# Reshaping a minibinder against dihydroneopterin aldolase

The binder covered a patch of 7,8-dihydroneopterin aldolase from Bacteroidia where strands meet a short helix and nearby loops. This surface mixed aromatic rings, polar side chains and exposed backbone. All structures and binding effects described here were computed predictions, not measurements.

Target sequence: MTTQIRLDKMKFYAYHGVMEQERNVGNHFTVDLTITAPLEAATRTDALEDTINYAEVFAVVKREMDIPSRLLEHVGGRILASLKASFPQITALEVKVSKMSPPFGGDVESAAVILRETYKA

Starting binder, 83 residues: SEEELRDEKIAAHLEDMVAFGADREEARRKLAYVRDVLVHSSPEVLEELRRLDSPEDIQYLFQREFGRYGADYSKVLARLAAQ

Predicted starting complex, target first:
Amino acid sequence: MTTQIRLDKMKFYAYHGVMEQERNVGNHFTVDLTITAPLEAATRTDALEDTINYAEVFAVVKREMDIPSRLLEHVGGRILASLKASFPQITALEVKVSKMSPPFGGDVESAAVILRETYKA
Amino acid sequence: SEEELRDEKIAAHLEDMVAFGADREEARRKLAYVRDVLVHSSPEVLEELRRLDSPEDIQYLFQREFGRYGADYSKVLARLAAQ
């Protein structure tokens, strides 16, 4: 059995970016997260200790999003590192950090980075 | 008035930022700079702002105007930091 938890479209207002207007005006962001972990026991036990508490996951992501980075890759990297540290049972993570209406001058709805990590057992 | 329009749109945007999890006091401080930049915006830009009600469209306009006029504030800050 493969088990995953997803948090889709977590919404944030944050100041990630290199441009002056990005650091001062800010942007709307979304974070999409897929967590792979050995959660099979929870399917049988219905016990909270056998799963990963998604409210705690959100709090970790929120903490990292509240600290400005210049690059989306950097904030994405901090999210992955903090999640793995907080939940050592995680065997894989995928995070997508999307910046809405970026100031490129092009007609782009969003710009995003996707980071994937697999951890050795 | 133009001042009332700027204040109304800034106040509405503050609530949107807080709804997306921003810290209210930090957001208020950041928007003070945006409000100062908007004082320099043309009547045409202010009329554009009056018509906008999407939070994302308002944020884009704020970034555009800050990028246009905020350079003066950056030059002042850079000179002060060099002292």

Each mutant was compared with the reference, the best design up to that point. Swaps were always in the binder.

## 1. D16E, F20N and Q63S

After D16E, F20N and Q63S, the binder was predicted to bind far more loosely, with no reliable placement. In helix 1, Asp16 had hydrogen-bonded to target His28, while Phe20 lay against target Lys11, Phe12, Tyr13 and His28. Helix 4's Gln63 had bonded to the target's Gly26 backbone and Asn27. Shrinking two well-connected side chains probably removed too much support.

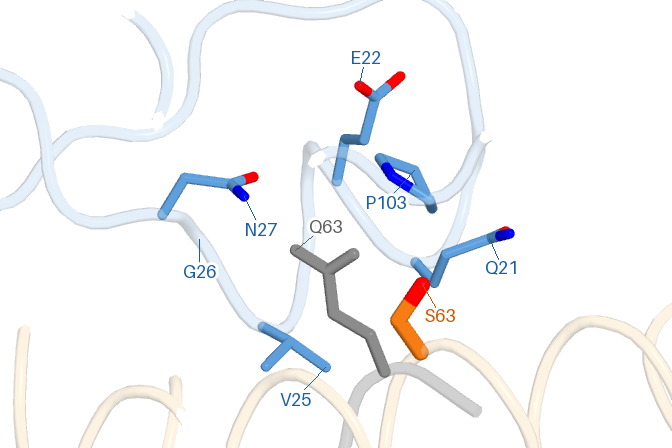
Q63S overlaid on the earlier pose near target Gln21, Val25, Gly26 and Asn27, with the old side chain gray, the new orange and the target blue. In every panel, a dashed line is a polar contact in that particular model; the discussion ignores those that don't recur across predictions.

## 2. M17W, A22L and F62Y

The M17W, A22L and F62Y form gripped much less tightly in the prediction, and its position was uncertain. Helix 1's Met17 had rested on target Tyr13, which loop residue Ala22 only grazed. Helix 4's Phe62 had covered target Val25. All three side chains grew, so crowding was one possible cause.

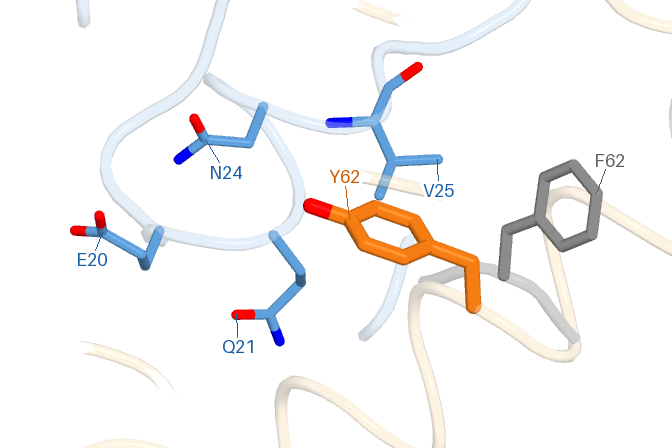
F62Y overlaid on the earlier pose near target Asn24 and Val25.

## 3. M17I and Q63E

The M17I and Q63E variant was expected to bind far less avidly than the reference, and no dependable pose emerged. Branched isoleucine replaced the flexible methionine against target Tyr13. Glutamate kept Gln63's shape but could not donate hydrogen bonds, which may have mattered beside the target's Gly26 backbone.

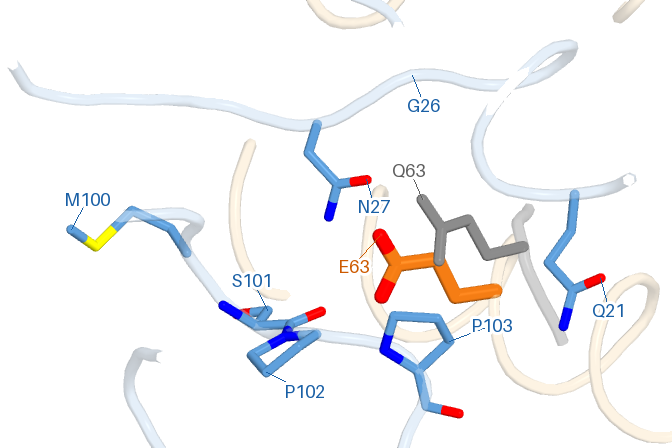
Q63E overlaid on the earlier pose near target Gln21, Gly26 and Asn27.

## 4. D16S and F20W

Grafting D16S and F20W onto the reference greatly improved its predicted grip. Trp20 kept phenylalanine's contacts, including a backbone-to-backbone hydrogen bond with target Tyr13, and also reached target Thr30. Ser16 gave up the bond to target His28, while binder Gln59 gained bonds to His28 and the target's Met100 backbone.

The larger ring plausibly covered the strands better, though the swaps were not tested separately. This mutant became the reference.

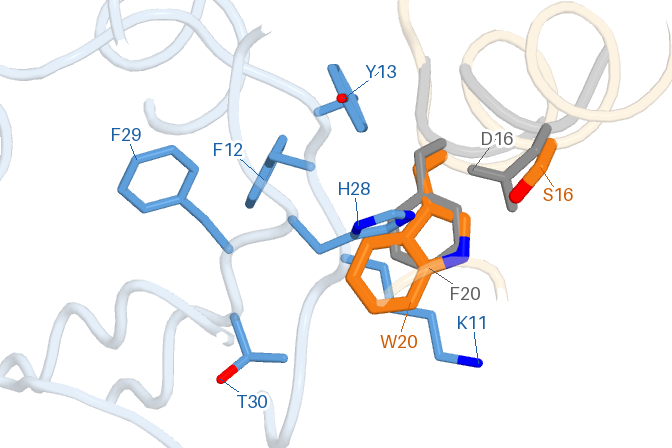
F20W and D16S beside target Lys11, Phe12, Tyr13, His28 and Thr30.

## 5. G21N, K30A and F66L

The G21N, K30A and F66L mutant looked like a large step backward in the model, lacking a trustworthy pose. Loop residue Gly21 had bonded through its backbone to target Lys62. Helix 2's Lys30 had reached the target's Arg23 backbone, which alanine could not do. Helix 4's Phe66 had covered target Gln21, Asn24 and Val25, and leucine offered less surface.

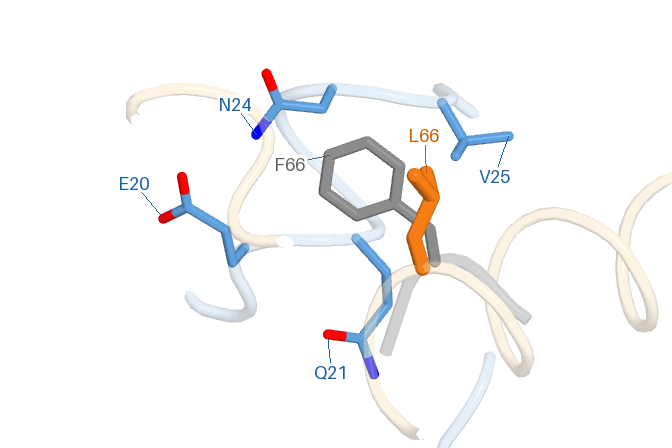
F66L overlaid on the earlier pose near target Gln21, Asn24 and Val25.

## 6. E26Q and F62I

After E26Q and F62I, predicted binding was far looser. Helix 2's Glu26 had only brushed target Tyr15, and Gln26 made no lasting contact. Ile62 skimmed target Val25, as Phe62 did in this reference. These small differences explained little, but binder His13 and Lys30 also lost their hydrogen bonds to target Tyr13 and Arg23.

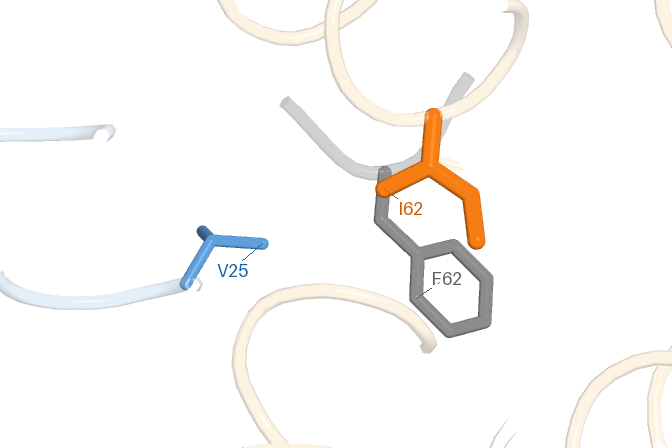
F62I beside target Val25.

## 7. Y60W and Q63S

The Y60W and Q63S form was modelled to grip less tightly. Helix 4's Tyr60 had leaned on target Pro103 and Gly106, whereas the bulkier tryptophan found no stable contact. Ser63 still touched target Gln21 but lost the bonds to target Gly26 and Asn27, presumably being too short.

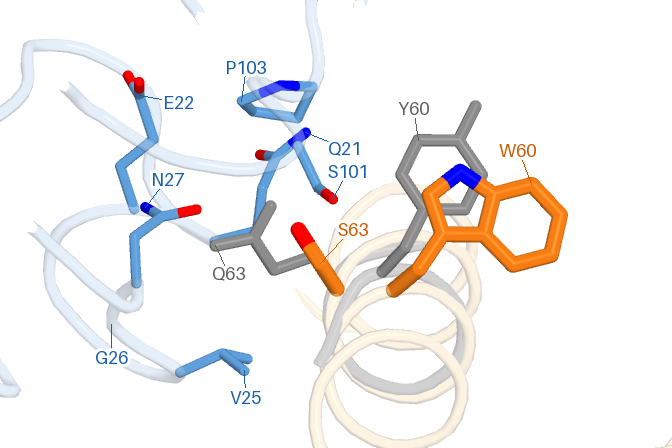
Q63S and Y60W near target Gln21, Gly26, Asn27 and Pro103.

## 8. G21N and Q63F

The G21N and Q63F variant was predicted to bind far less avidly, and could not be placed reliably. Phenylalanine had no polar group to replace Gln63's hydrogen bonds. Asparagine may also have strained the binder's loop, since glycine allows backbone angles that other residues resist.

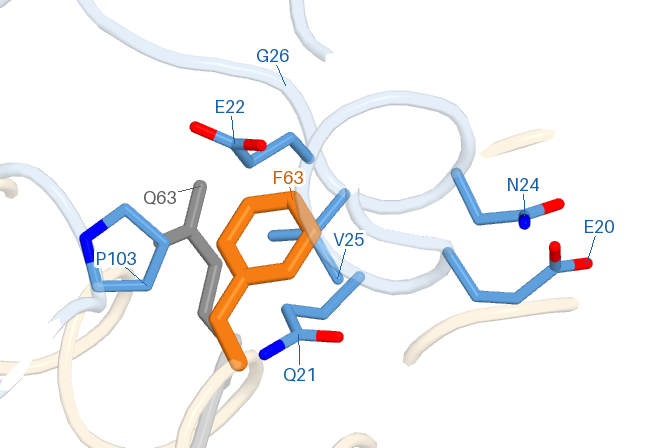
Q63F overlaid on the earlier pose near target Gln21, Val25 and Gly26.

## 9. K30R, Y33L and Y73K

Adding K30R, Y33L and Y73K to the reference improved its computed grip. Arg30 still lay against target Tyr15 and now bonded to the backbones of both target Arg23 and Asn24. Arginine's several hydrogen-bond donors suit exposed carbonyls, a possible reason for the gain. Leu33 in helix 2 only grazed target Asn24, and Lys73 in helix 4 made no persistent contact. All three swaps were carried forward.

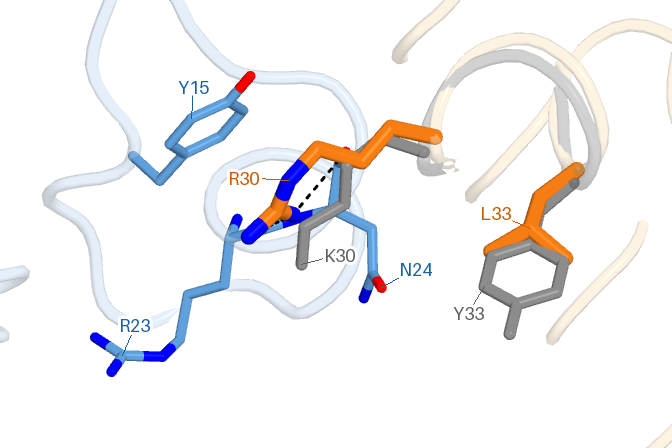
K30R and Y33L near target Tyr15, Arg23 and Asn24.

## 10. Q59Y and Q63S

The Q59Y and Q63S mutant looked like a step backward for predicted binding. In helix 4, Tyr59 took over the bonds to target Gly26 and Asn27 that Ser63 no longer made. However, it abandoned Gln59's contacts with target His28 and Met100. Replacing Gln63's bonds from another position apparently did not offset the losses.

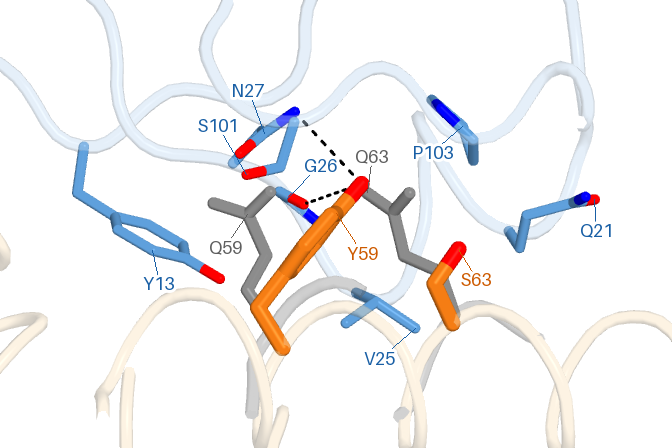
Q59Y and Q63S near target Val25, Gly26, Asn27 and Ser101.

## 11. E8R, Q59I and Y69R

After E8R, Q59I and Y69R, the binder was expected to bind tighter. Ile59 traded glutamine's hydrogen bonds for packing against target Tyr13, Asn27 and His28. Nearby, binder Pro55 settled against target His28, Glu56 bonded to it, and Phe62 regained its hold on target Val25.

A compact hydrophobic side chain seemed to suit these rings. Neither Arg8 in helix 1 nor Arg69 in helix 4 made steady target contact, though their charge could have contributed. This mutant became the reference.

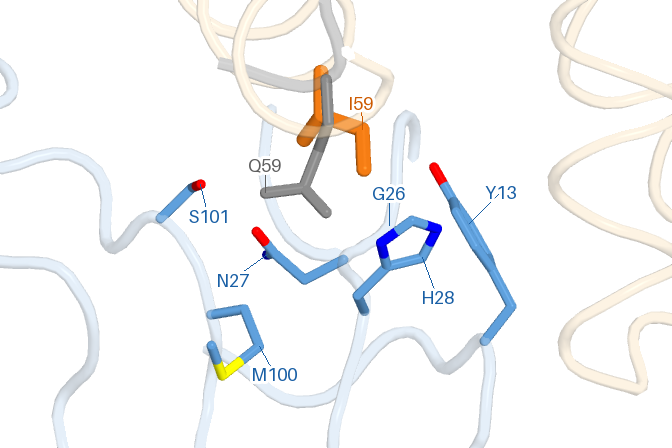
Q59I beside target Tyr13, Asn27 and His28.

## 12. W20H and Q63N

The W20H and Q63N form had a far weaker predicted grip and no convincing pose. Histidine offered a smaller, more polar ring to the strands that Trp20 had covered. Asparagine kept Gln63's amide but held it one carbon shorter, perhaps out of reach of target Gly26 and Asn27.

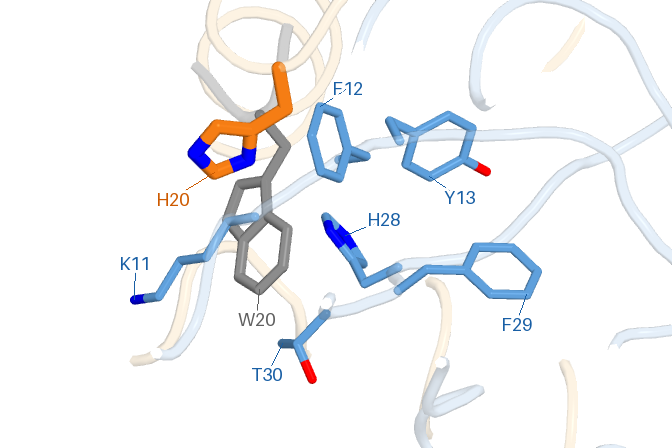
W20H near target Lys11, Phe12, Tyr13, His28 and Thr30.

## 13. W20H, E56M and F66L

The W20H, E56M and F66L variant was computed to bind far less avidly than the reference. His20 kept the backbone bond to target Tyr13 but lost target Phe12 and Thr30, while Leu66 lost target Val25. Helix 4's Met56 exchanged the bond to target His28 for packing on His28, Met100 and Ser101. That added surface apparently could not compensate for two smaller side chains.

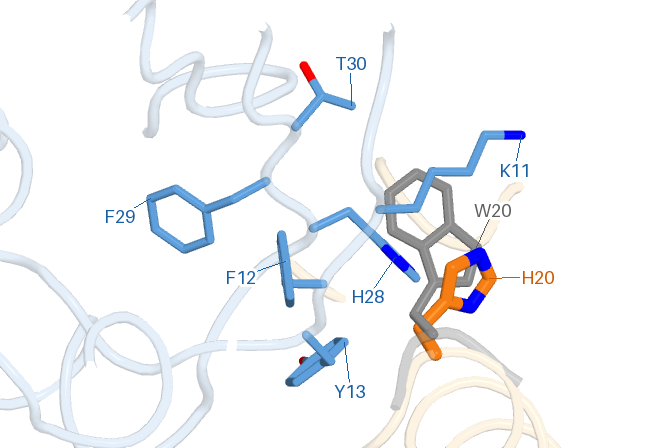
W20H beside target Lys11, Tyr13 and His28.

## 14. S16A, W20R and E26T

Grafting S16A, W20R and E26T onto the reference greatly loosened its modelled grip and left its placement unresolved. Ser16 and Glu26 had made only glancing contacts, so suspicion fell on Trp20's replacement. Flexible, charged arginine was probably a poor substitute for a broad ring beside the target's positive Lys11.

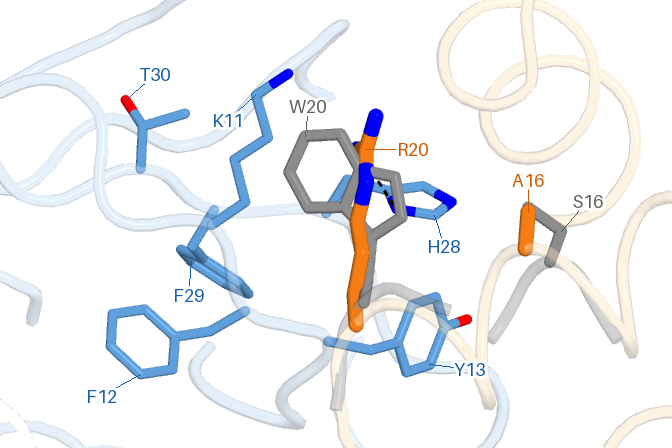
W20R and S16A near target Lys11, Tyr13 and His28.

## 15. A22I and I59L

The A22I and I59L mutant looked like a major setback in the prediction. Ile22 pressed on target Tyr13, while Leu59 lost that ring and kept target Asn27 and His28. Binder Pro55, Glu56 and Phe62 also lost their contacts. Either the bulkier loop residue or leucine's different branching may have unseated helix 4.

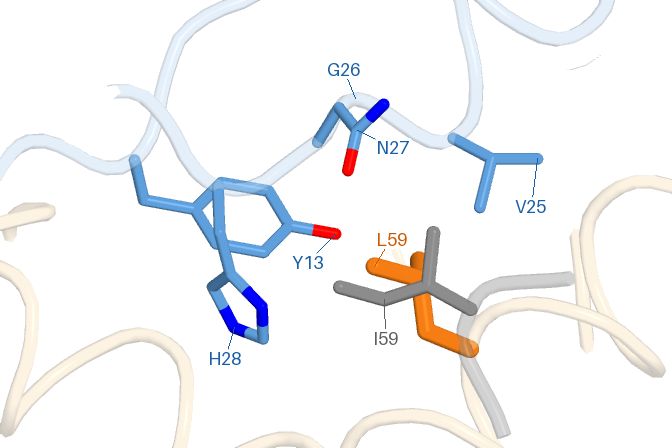
I59L near target Tyr13, Asn27 and His28.

## 16. I59Y and Q63S

After I59Y and Q63S, the binder was predicted to bind far more loosely. Tyr59 again bonded to target Gly26 and Asn27, but gave up isoleucine's packing on target Tyr13 and His28. Ser63 scarcely reached the surface. As with the same pair earlier, one side chain seemed unable to do the work of two.

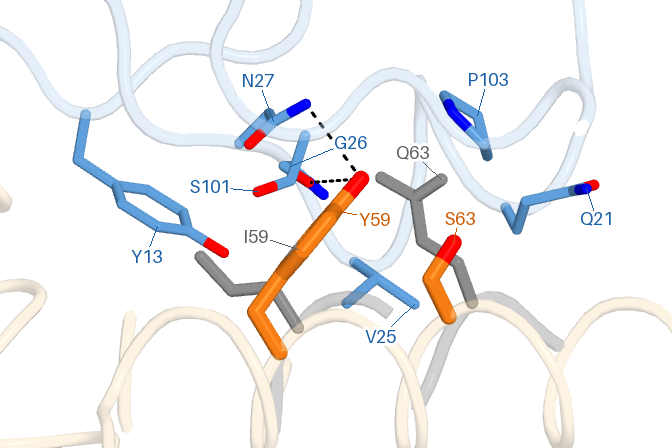
I59Y and Q63S near target Tyr13, Val25, Gly26 and Asn27.

## 17. S16E, M17A and F66H

The S16E, M17A and F66H form was expected to grip much less tightly. Glu16 gained a hydrogen bond to target His28, His66 gained one to target Asn24, and Ala17 still touched target Tyr13. Binder Lys73 lost a salt bridge that it had by then formed with target Glu20. The contacts did not readily explain so large a drop, though reduced hydrophobic surface may have contributed.

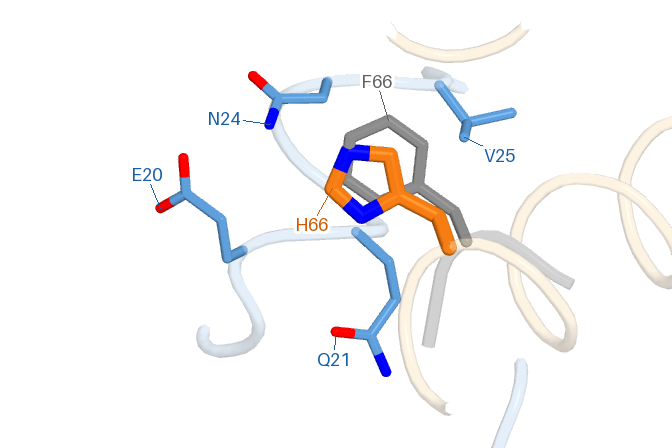
F66H near target Glu20, Gln21, Asn24 and Val25.

## 18. W20Y and E56Y

The W20Y and E56Y variant was predicted to bind less avidly than the reference. Tyr20 kept most of tryptophan's contacts but missed target Thr30. Tyr56 packed on target His28 and Met100 and bonded through its backbone to target Ser101, while Glu56's bond and Pro55's packing at His28 disappeared. Either the shorter reach or that rearrangement could have been responsible.

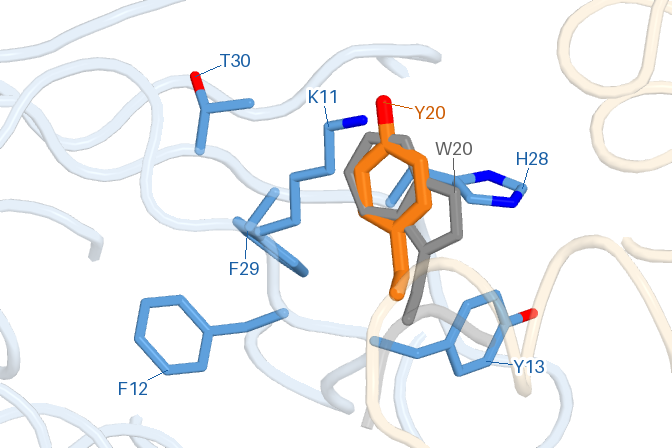
W20Y near target Lys11, Phe12, Tyr13, His28 and Thr30.

## What this target wants from a binder

The best design was mutant 11, carrying E8R, D16S, F20W, K30R, Y33L, Q59I, Y69R and Y73K. It was predicted to bind far better than the start, with a confidently modelled interface.

Final binder: SEEELRDRKIAAHLESMVAWGADREEARRRLALVRDVLVHSSPEVLEELRRLDSPEDIIYLFQREFGRRGADKSKVLARLAAQ

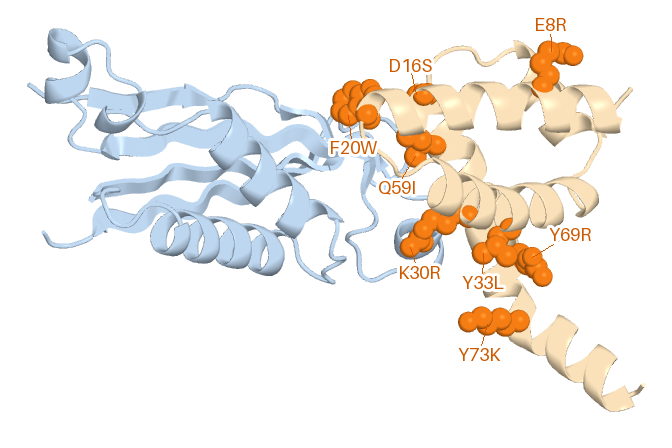
The final complex, with the target pale blue, the binder pale orange and side chains that differ from the start as orange spheres.

On the target's strands, the predictions favored a broad aromatic ring at binder position 20, best of all tryptophan, and a compact hydrophobic isoleucine at 59. Binder His13 and Met17 supported these at target Tyr13, as Pro55 and Glu56 did at target His28.

Around the target's helix, they favored binder Gln63, whose long amide reached target Gly26 and Asn27, with Phe62 and Phe66 over target Val25. Binder Arg30 supplied a hydrogen bond to exposed backbone, Lys73 paired with target Glu20, and Gly21 held target Lys62.

The predictions argued against smaller or charged residues at binder position 20, replacing Gln63, adding a side chain at 21, or making 66 smaller or more polar. New hydrogen bonds did not guarantee a predicted gain. Because every mutant combined swaps, these preferences remained inferences.